# Tuning a helical minibinder against a Lauvirus phage protein

The target was a putative phage protein from Lauvirus lau218, possibly just one domain of it: MKERVESLETQLALIKSEIISLKTREMKLPAWIRNASGAIIVSMFAQTVTIVWWASDLSSRHTIIEKQVDKNTGFIDAWPIMHEEVMVGLKEIQVENRNMKEMLHDIKKDIHK

The starting binder had 83 residues: SERKRELLEEVDELEKEIDKNEDEAKSLLSKLKRLLRDVKDGDNDDPEEVFEEIREKARERKSKLKDFEKEIRRITIGLEKAA

The binder's two helices lay along a helical stretch of the target. There, the target's F75 and W79 began a hydrophobic stripe that ran through V86, M87, L90, I93, M100 and L104 to I111, flanked by polar residues such as Q94, E96, N97, K101 and K108. All structures and binding effects here came from a prediction model, and none was measured.

Each design was compared with the parent sequence, the best one so far. Mutated positions belong to the binder, and the residues they touch belong to the target.

## Design 1

The first mutations were E15N, L35V and D45E. E15 had formed a salt bridge with the target's K108, L35 had rested on F75 and W79, and D45 had made a backbone hydrogen bond with K71.

Predicted binding was essentially unchanged, so the parent stayed. N15 traded the bridge for contact with L104, while V35 and E45 kept their partners. A smaller hydrophobic residue apparently sufficed at 35.

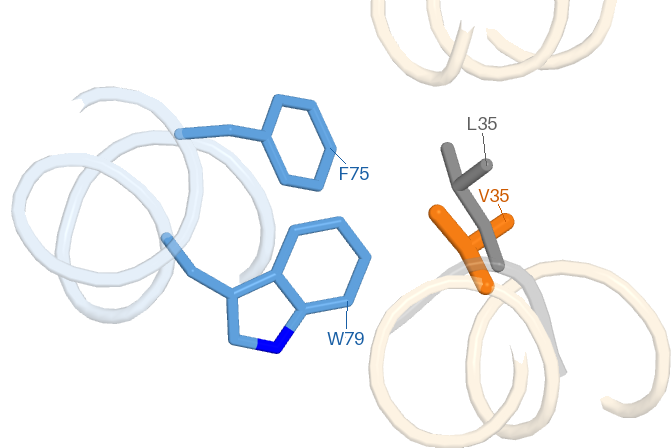
L35V beside the target's F75 and W79, with the old side chain gray, the new one orange and target residues blue. Dashes in these pictures mark polar contacts in a single prediction; the text follows the consensus of the predictions, so the two can differ.

## Design 2

Next came E17S, E22D and K62D. E17 had no steady partner, E22 had touched the target's N97 and paired with K101, and K62 had lain against I93.

The design was predicted to bind far worse, and the model could not place it reliably. A short, charged aspartate may suit hydrophobic I93 poorly, but no contacts were available to check this.

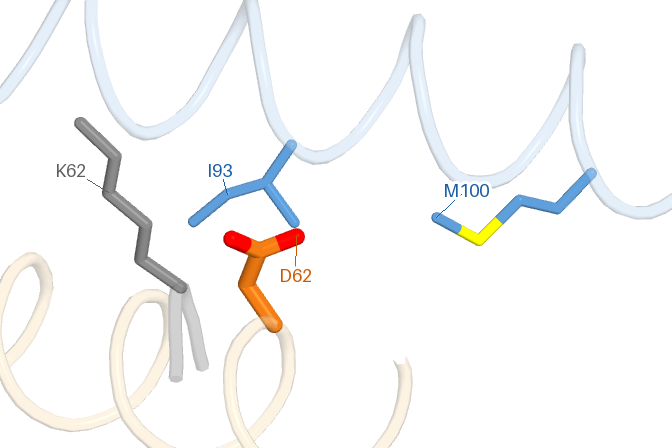
K62D laid onto the parent's pose, near the target's I93 and M100.

## Design 3

This design combined K4A, L14H and A25L. K4 had contacted the target's I111, L14 had met L104, and A25 had only grazed L90 and I93.

The modelled interaction got weaker. A4 and H14 hardly reached their partners. L25 pressed against I93 and Q94, perhaps crowding the site, since the binder's nearby E22 lost both N97 and K101.

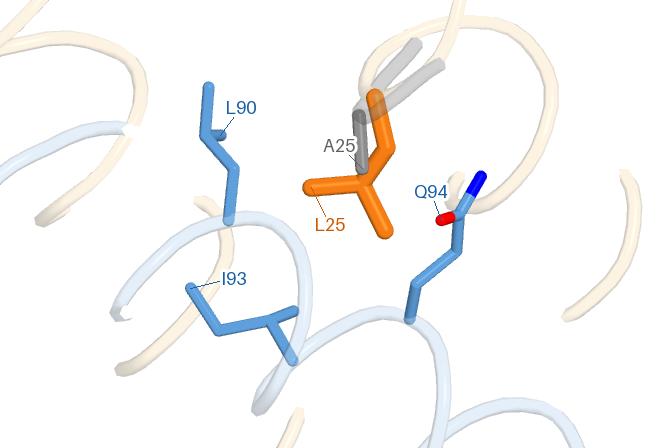
A25L with the target's L90, I93 and Q94.

## Design 4

A25W came with L36V and I72W. A25 had sat at the edge of the target's L90 and I93, L36 against W79, and I72 against M100.

These mutations were predicted to impair binding severely, leaving no trustworthy pose. Two bulky tryptophans may have been too much for closely paired helices.

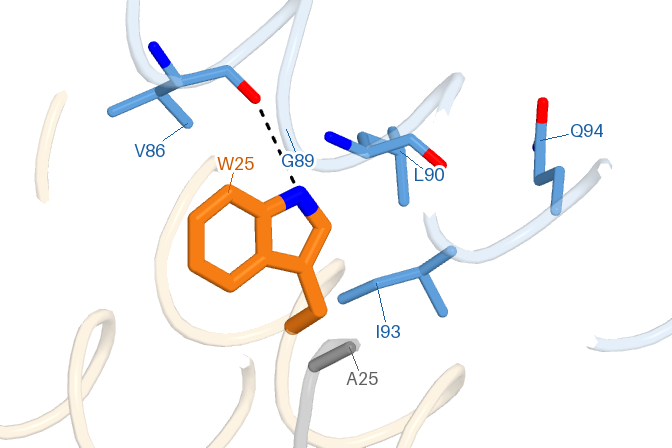
A25W among the target's V86, G89, L90, I93 and Q94.

## Design 5

L8M, L14I and P47Y changed residues that had touched the target's I111, L104 and F75, respectively.

The result was predicted to bind worse. All three contacts survived, and the longer M8 also reached K108 and H112. The binder's L32 and L35 slipped off W79 and F75, but the contacts offered no clear explanation.

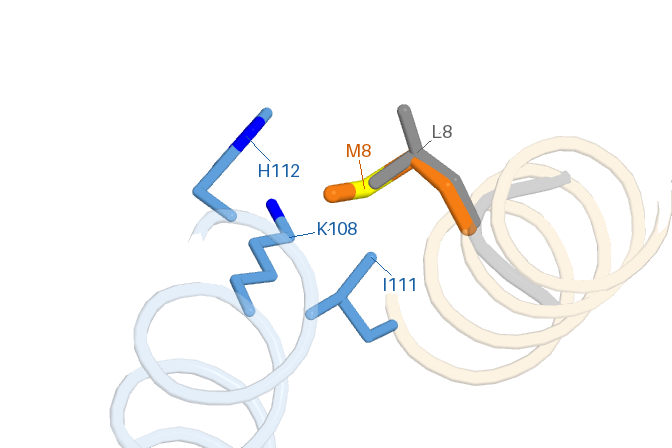
L8M near the target's K108, I111 and H112, with the old binder overlaid on the new pose.

## Design 6

Here the mutations were L32I, L36I and R61Q. L32 had nestled among the target's W79, V86 and M87, L36 had touched W79, and R61 had brushed I93.

Binding was predicted to weaken. I32 exchanged W79 for H83, I36 added H83, and Q61 settled on I93. Isoleucine branches close to the backbone and favors helices less than leucine, which may have cost something.

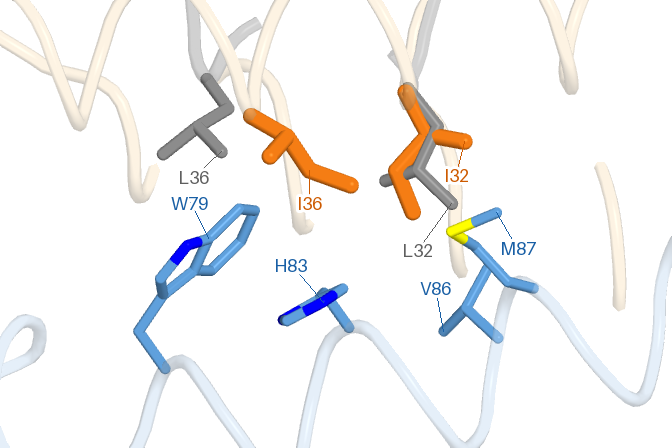
L32I and L36I with the target's W79, H83, V86 and M87, the old binder overlaid on the new pose.

## Design 7

This design carried A25G, P47K and L65R. A25 had skimmed the target's L90 and I93, P47 had rested on F75, and L65 had spanned I93, E96 and M100.

The modelled interaction got much weaker. R65 gained a salt bridge with E96 but lost I93, K47 scarcely met F75, and G25 only grazed L90. Charges on the hydrophobic stripe and a helix-loosening glycine could each have contributed.

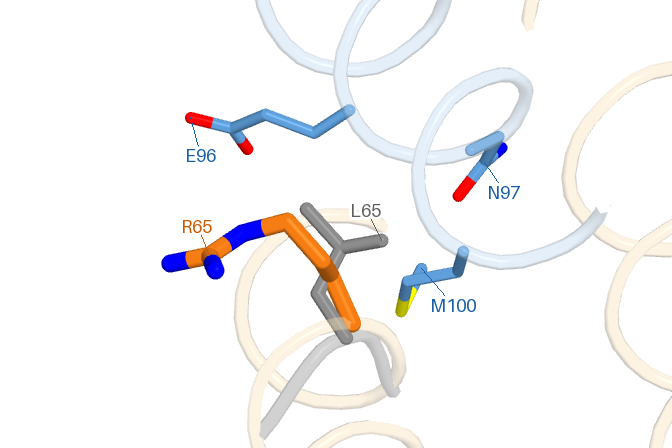
L65R near the target's E96, N97 and M100, with the old binder overlaid on the new pose.

## Design 8

The mutations were L14S, D46E and L79R. The binder's L14 had touched the target's L104, D46 had paired with K71, and L79 had leaned on I111.

Predicted binding held level, and the parent remained. S14 and E46 kept their partners, while R79 swapped I111 for a salt bridge with D110. At the end of the stripe, an ion pair could apparently replace hydrophobic contact.

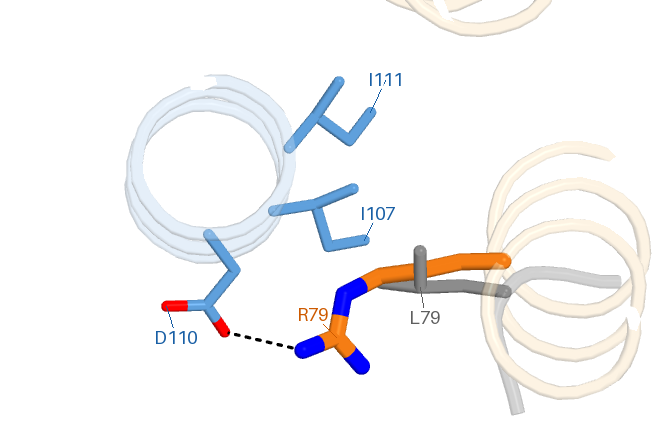
L79R beside the target's I107, D110 and I111.

## Design 9

L8V, V11I and F51I followed. L8 had met the target's I111, V11 had met L104 and K108, and F51 had covered F75, M82, H83 and V86.

The trio was predicted to impair binding. V8 kept I111 and I11 added I107. The binder's I51 gained W79 but lost F75 and H83, suggesting that this broad patch preferred an aromatic ring.

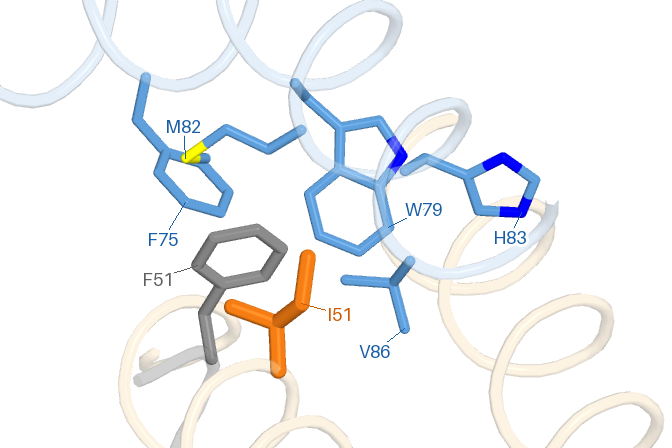
F51I with the target's F75, W79, M82, H83 and V86.

## Design 10

This design introduced K26E, L35K and L36I. K26 had been just within reach of the target's Q94, L35 had lain on F75 and W79, and L36 on W79.

It was predicted to bind much worse, and the pose shifted. E26 still only brushed Q94, I36 moved to H83, and K35 had no steady partner. The aromatic patch had accepted valine at 35, so lysine's charge was a plausible cause.

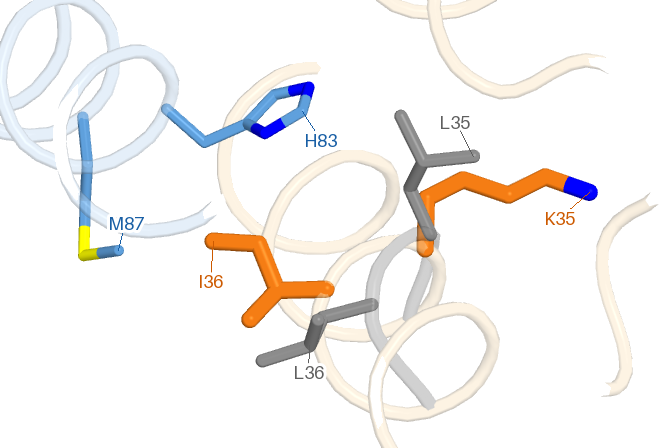
L36I and L35K near the target's H83 and M87, with the old binder overlaid on the new pose.

## Design 11

K33E, I72R and I75L came next. The binder's K33 had no lasting contact, I72 had touched the target's M100, and I75 had touched I107.

The modelled interaction stayed about the same, as did the parent. E33 remained free and L75 drew back from I107. R72 lay along M100 and M103, its long carbon chain probably standing in for isoleucine.

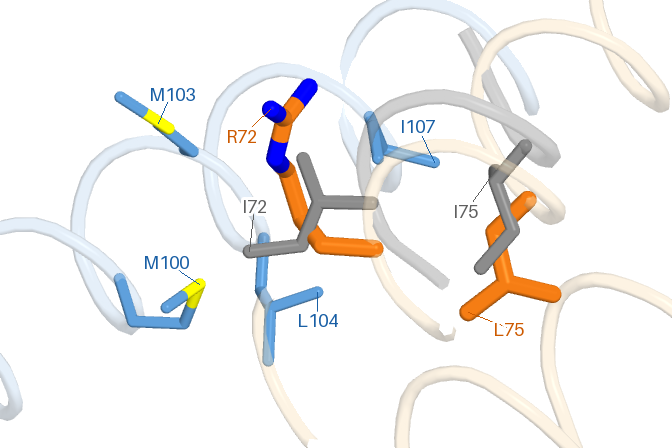
I72R and I75L with the target's M100, M103, L104 and I107.

## Design 12

This design made the mutations E22Q, K26S and E48Q. E22 had touched the target's N97 and paired with K101, K26 had grazed Q94, and E48 had rested on F75.

The modelled interaction got stronger, and this became the parent sequence. Q22 gave up the salt bridge but touched Q94 and hydrogen-bonded to N97, as did the binder's N21. S26 hydrogen-bonded to Q94, while Q48 only brushed F75 and M82. Neutral polar groups seemed well matched to the target's two amides, though no mutation was tested alone.

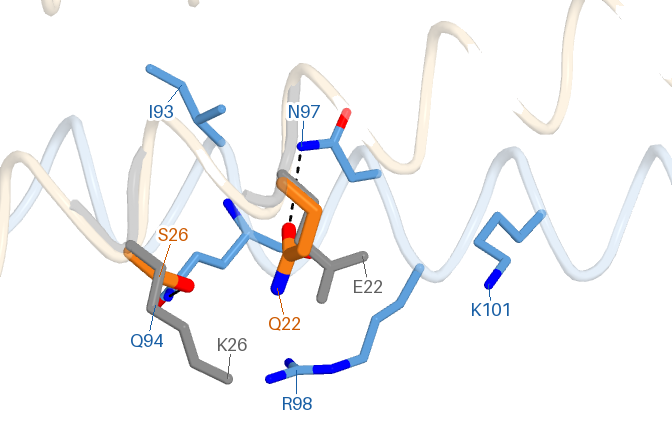
E22Q and K26S facing the target's I93, Q94, N97, R98 and K101.

## Design 13

D19E, P47A and L65A were made on the new parent. D19 had formed a salt bridge with the target's K101, P47 had touched F75, and L65 had covered I93, E96 and M100.

Predicted binding got worse. A47 kept F75, but E19 lost the bridge and A65 barely reached the target. As in design 7, removing L65 probably left the stripe poorly covered.

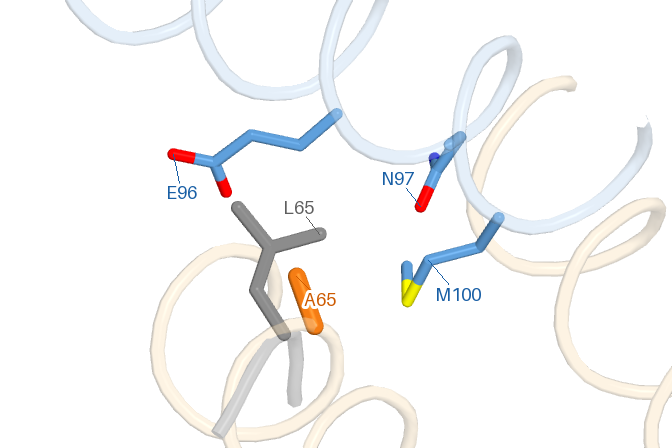
L65A near the target's E96, N97 and M100, with the old binder overlaid on the new pose.

## Design 14

The next mutations were I18L, S26G and R55A. I18 had contacted the target's N97, M100 and K101, S26 had hydrogen-bonded to Q94, and R55 had lain on V86.

Together they were predicted to impair binding. L18 added L104 and a backbone hydrogen bond with N97, but G26 lost the bond to Q94 and the binder's A55 had no steady partner. Those losses likely outweighed the gain.

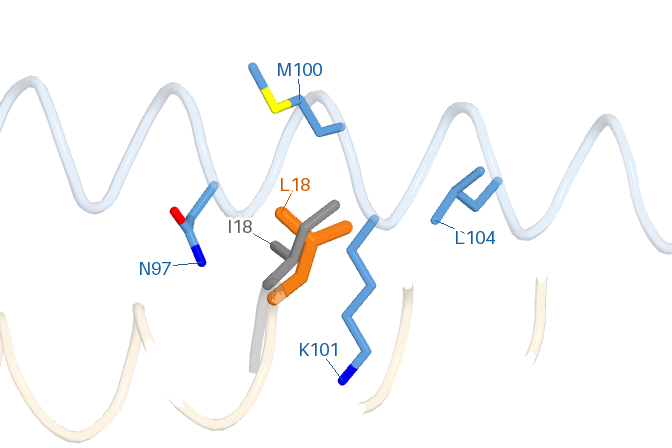
I18L with the target's N97, M100, K101 and L104, the old binder overlaid on the new pose.

## Design 15

L36A, P47A and K62A introduced three alanines. L36 had touched the target's I76 and W79, P47 had touched F75, and K62 had touched I93.

The design was predicted to bind better and became the parent. A47 and A62 kept their partners, and A36 only skimmed W79 and H83. The binder's V39 now met W79, and Q48 settled on F75. Small, helix-friendly residues may have allowed a closer fit, though their separate effects were unknown.

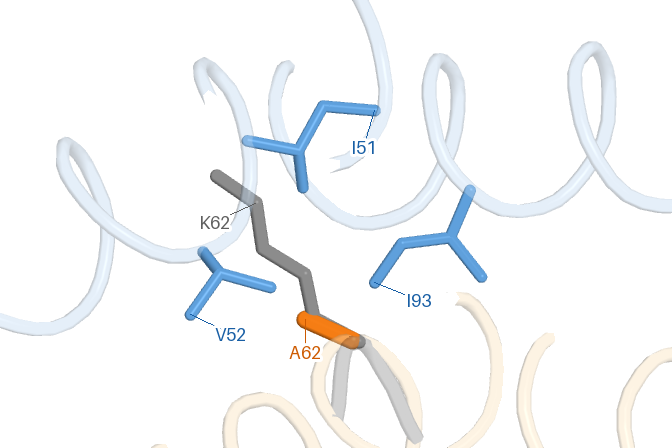
K62A near the target's I51, V52 and I93, with the old binder overlaid on the new pose.

## Design 16

This design combined N44L, A58Y and A83N. N44 had touched the target's I76, A58 had touched L90, and A83 had no steady partner.

Predicted binding hardly moved, so the parent stayed. L44 added N72, Y58 spread over V86, G89, L90 and I93, and N83 remained free. Extra contact brought no evident benefit.

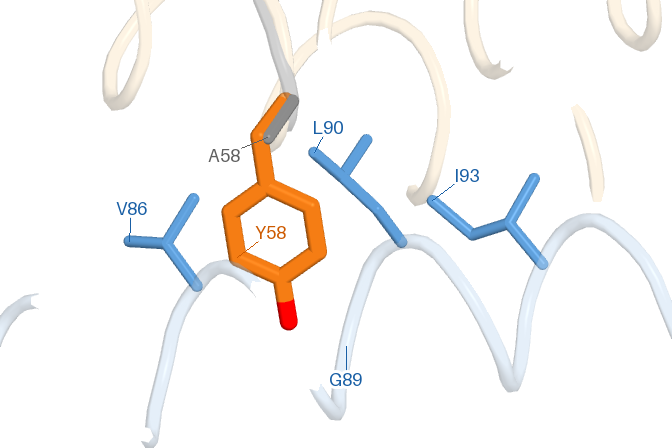
A58Y against the target's V86, G89, L90 and I93.

## What this target wants

Design 15 was the best overall. It carried E22Q, K26S, L36A, P47A, E48Q and K62A, and was predicted to bind better than the start, with a confidently modelled interface: SERKRELLEEVDELEKEIDKNQDEASSLLSKLKRLARDVKDGDNDDAQEVFEEIREKARERASKLKDFEKEIRRITIGLEKAA

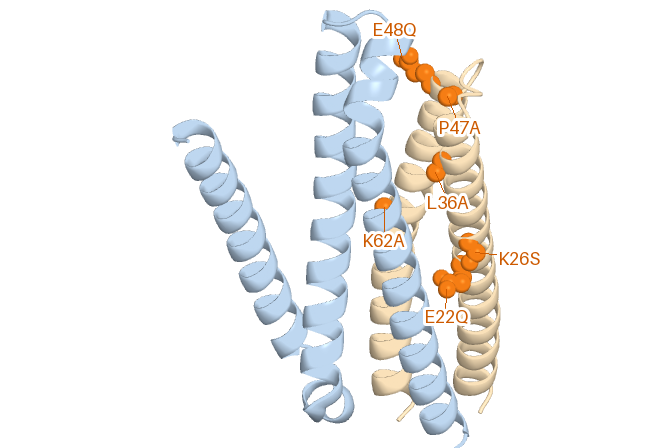
The final complex, with the target pale blue, the binder pale orange and the mutated side chains as orange spheres.

The predictions favored hydrophobic cover along the target's stripe: an aromatic at binder position 51 over F75, W79, M82 and V86, leucine at 32 near V86 and M87, leucine or valine at 35 against W79, and leucine at 65 over I93 and M100. They favored neutral hydrogen-bonding residues at 22 and 26, facing N97 and Q94, and small alanines at 36, 47 and 62. The best design also kept the binder's D12, E15 and D19 paired with the target's K108 and K101.

Because mutations came in groups, the cautions are inferences. The predictions argued against charge at binder positions 35 and 65, aspartate at 62, glycine in the first helix, and replacing A25 with anything bulky.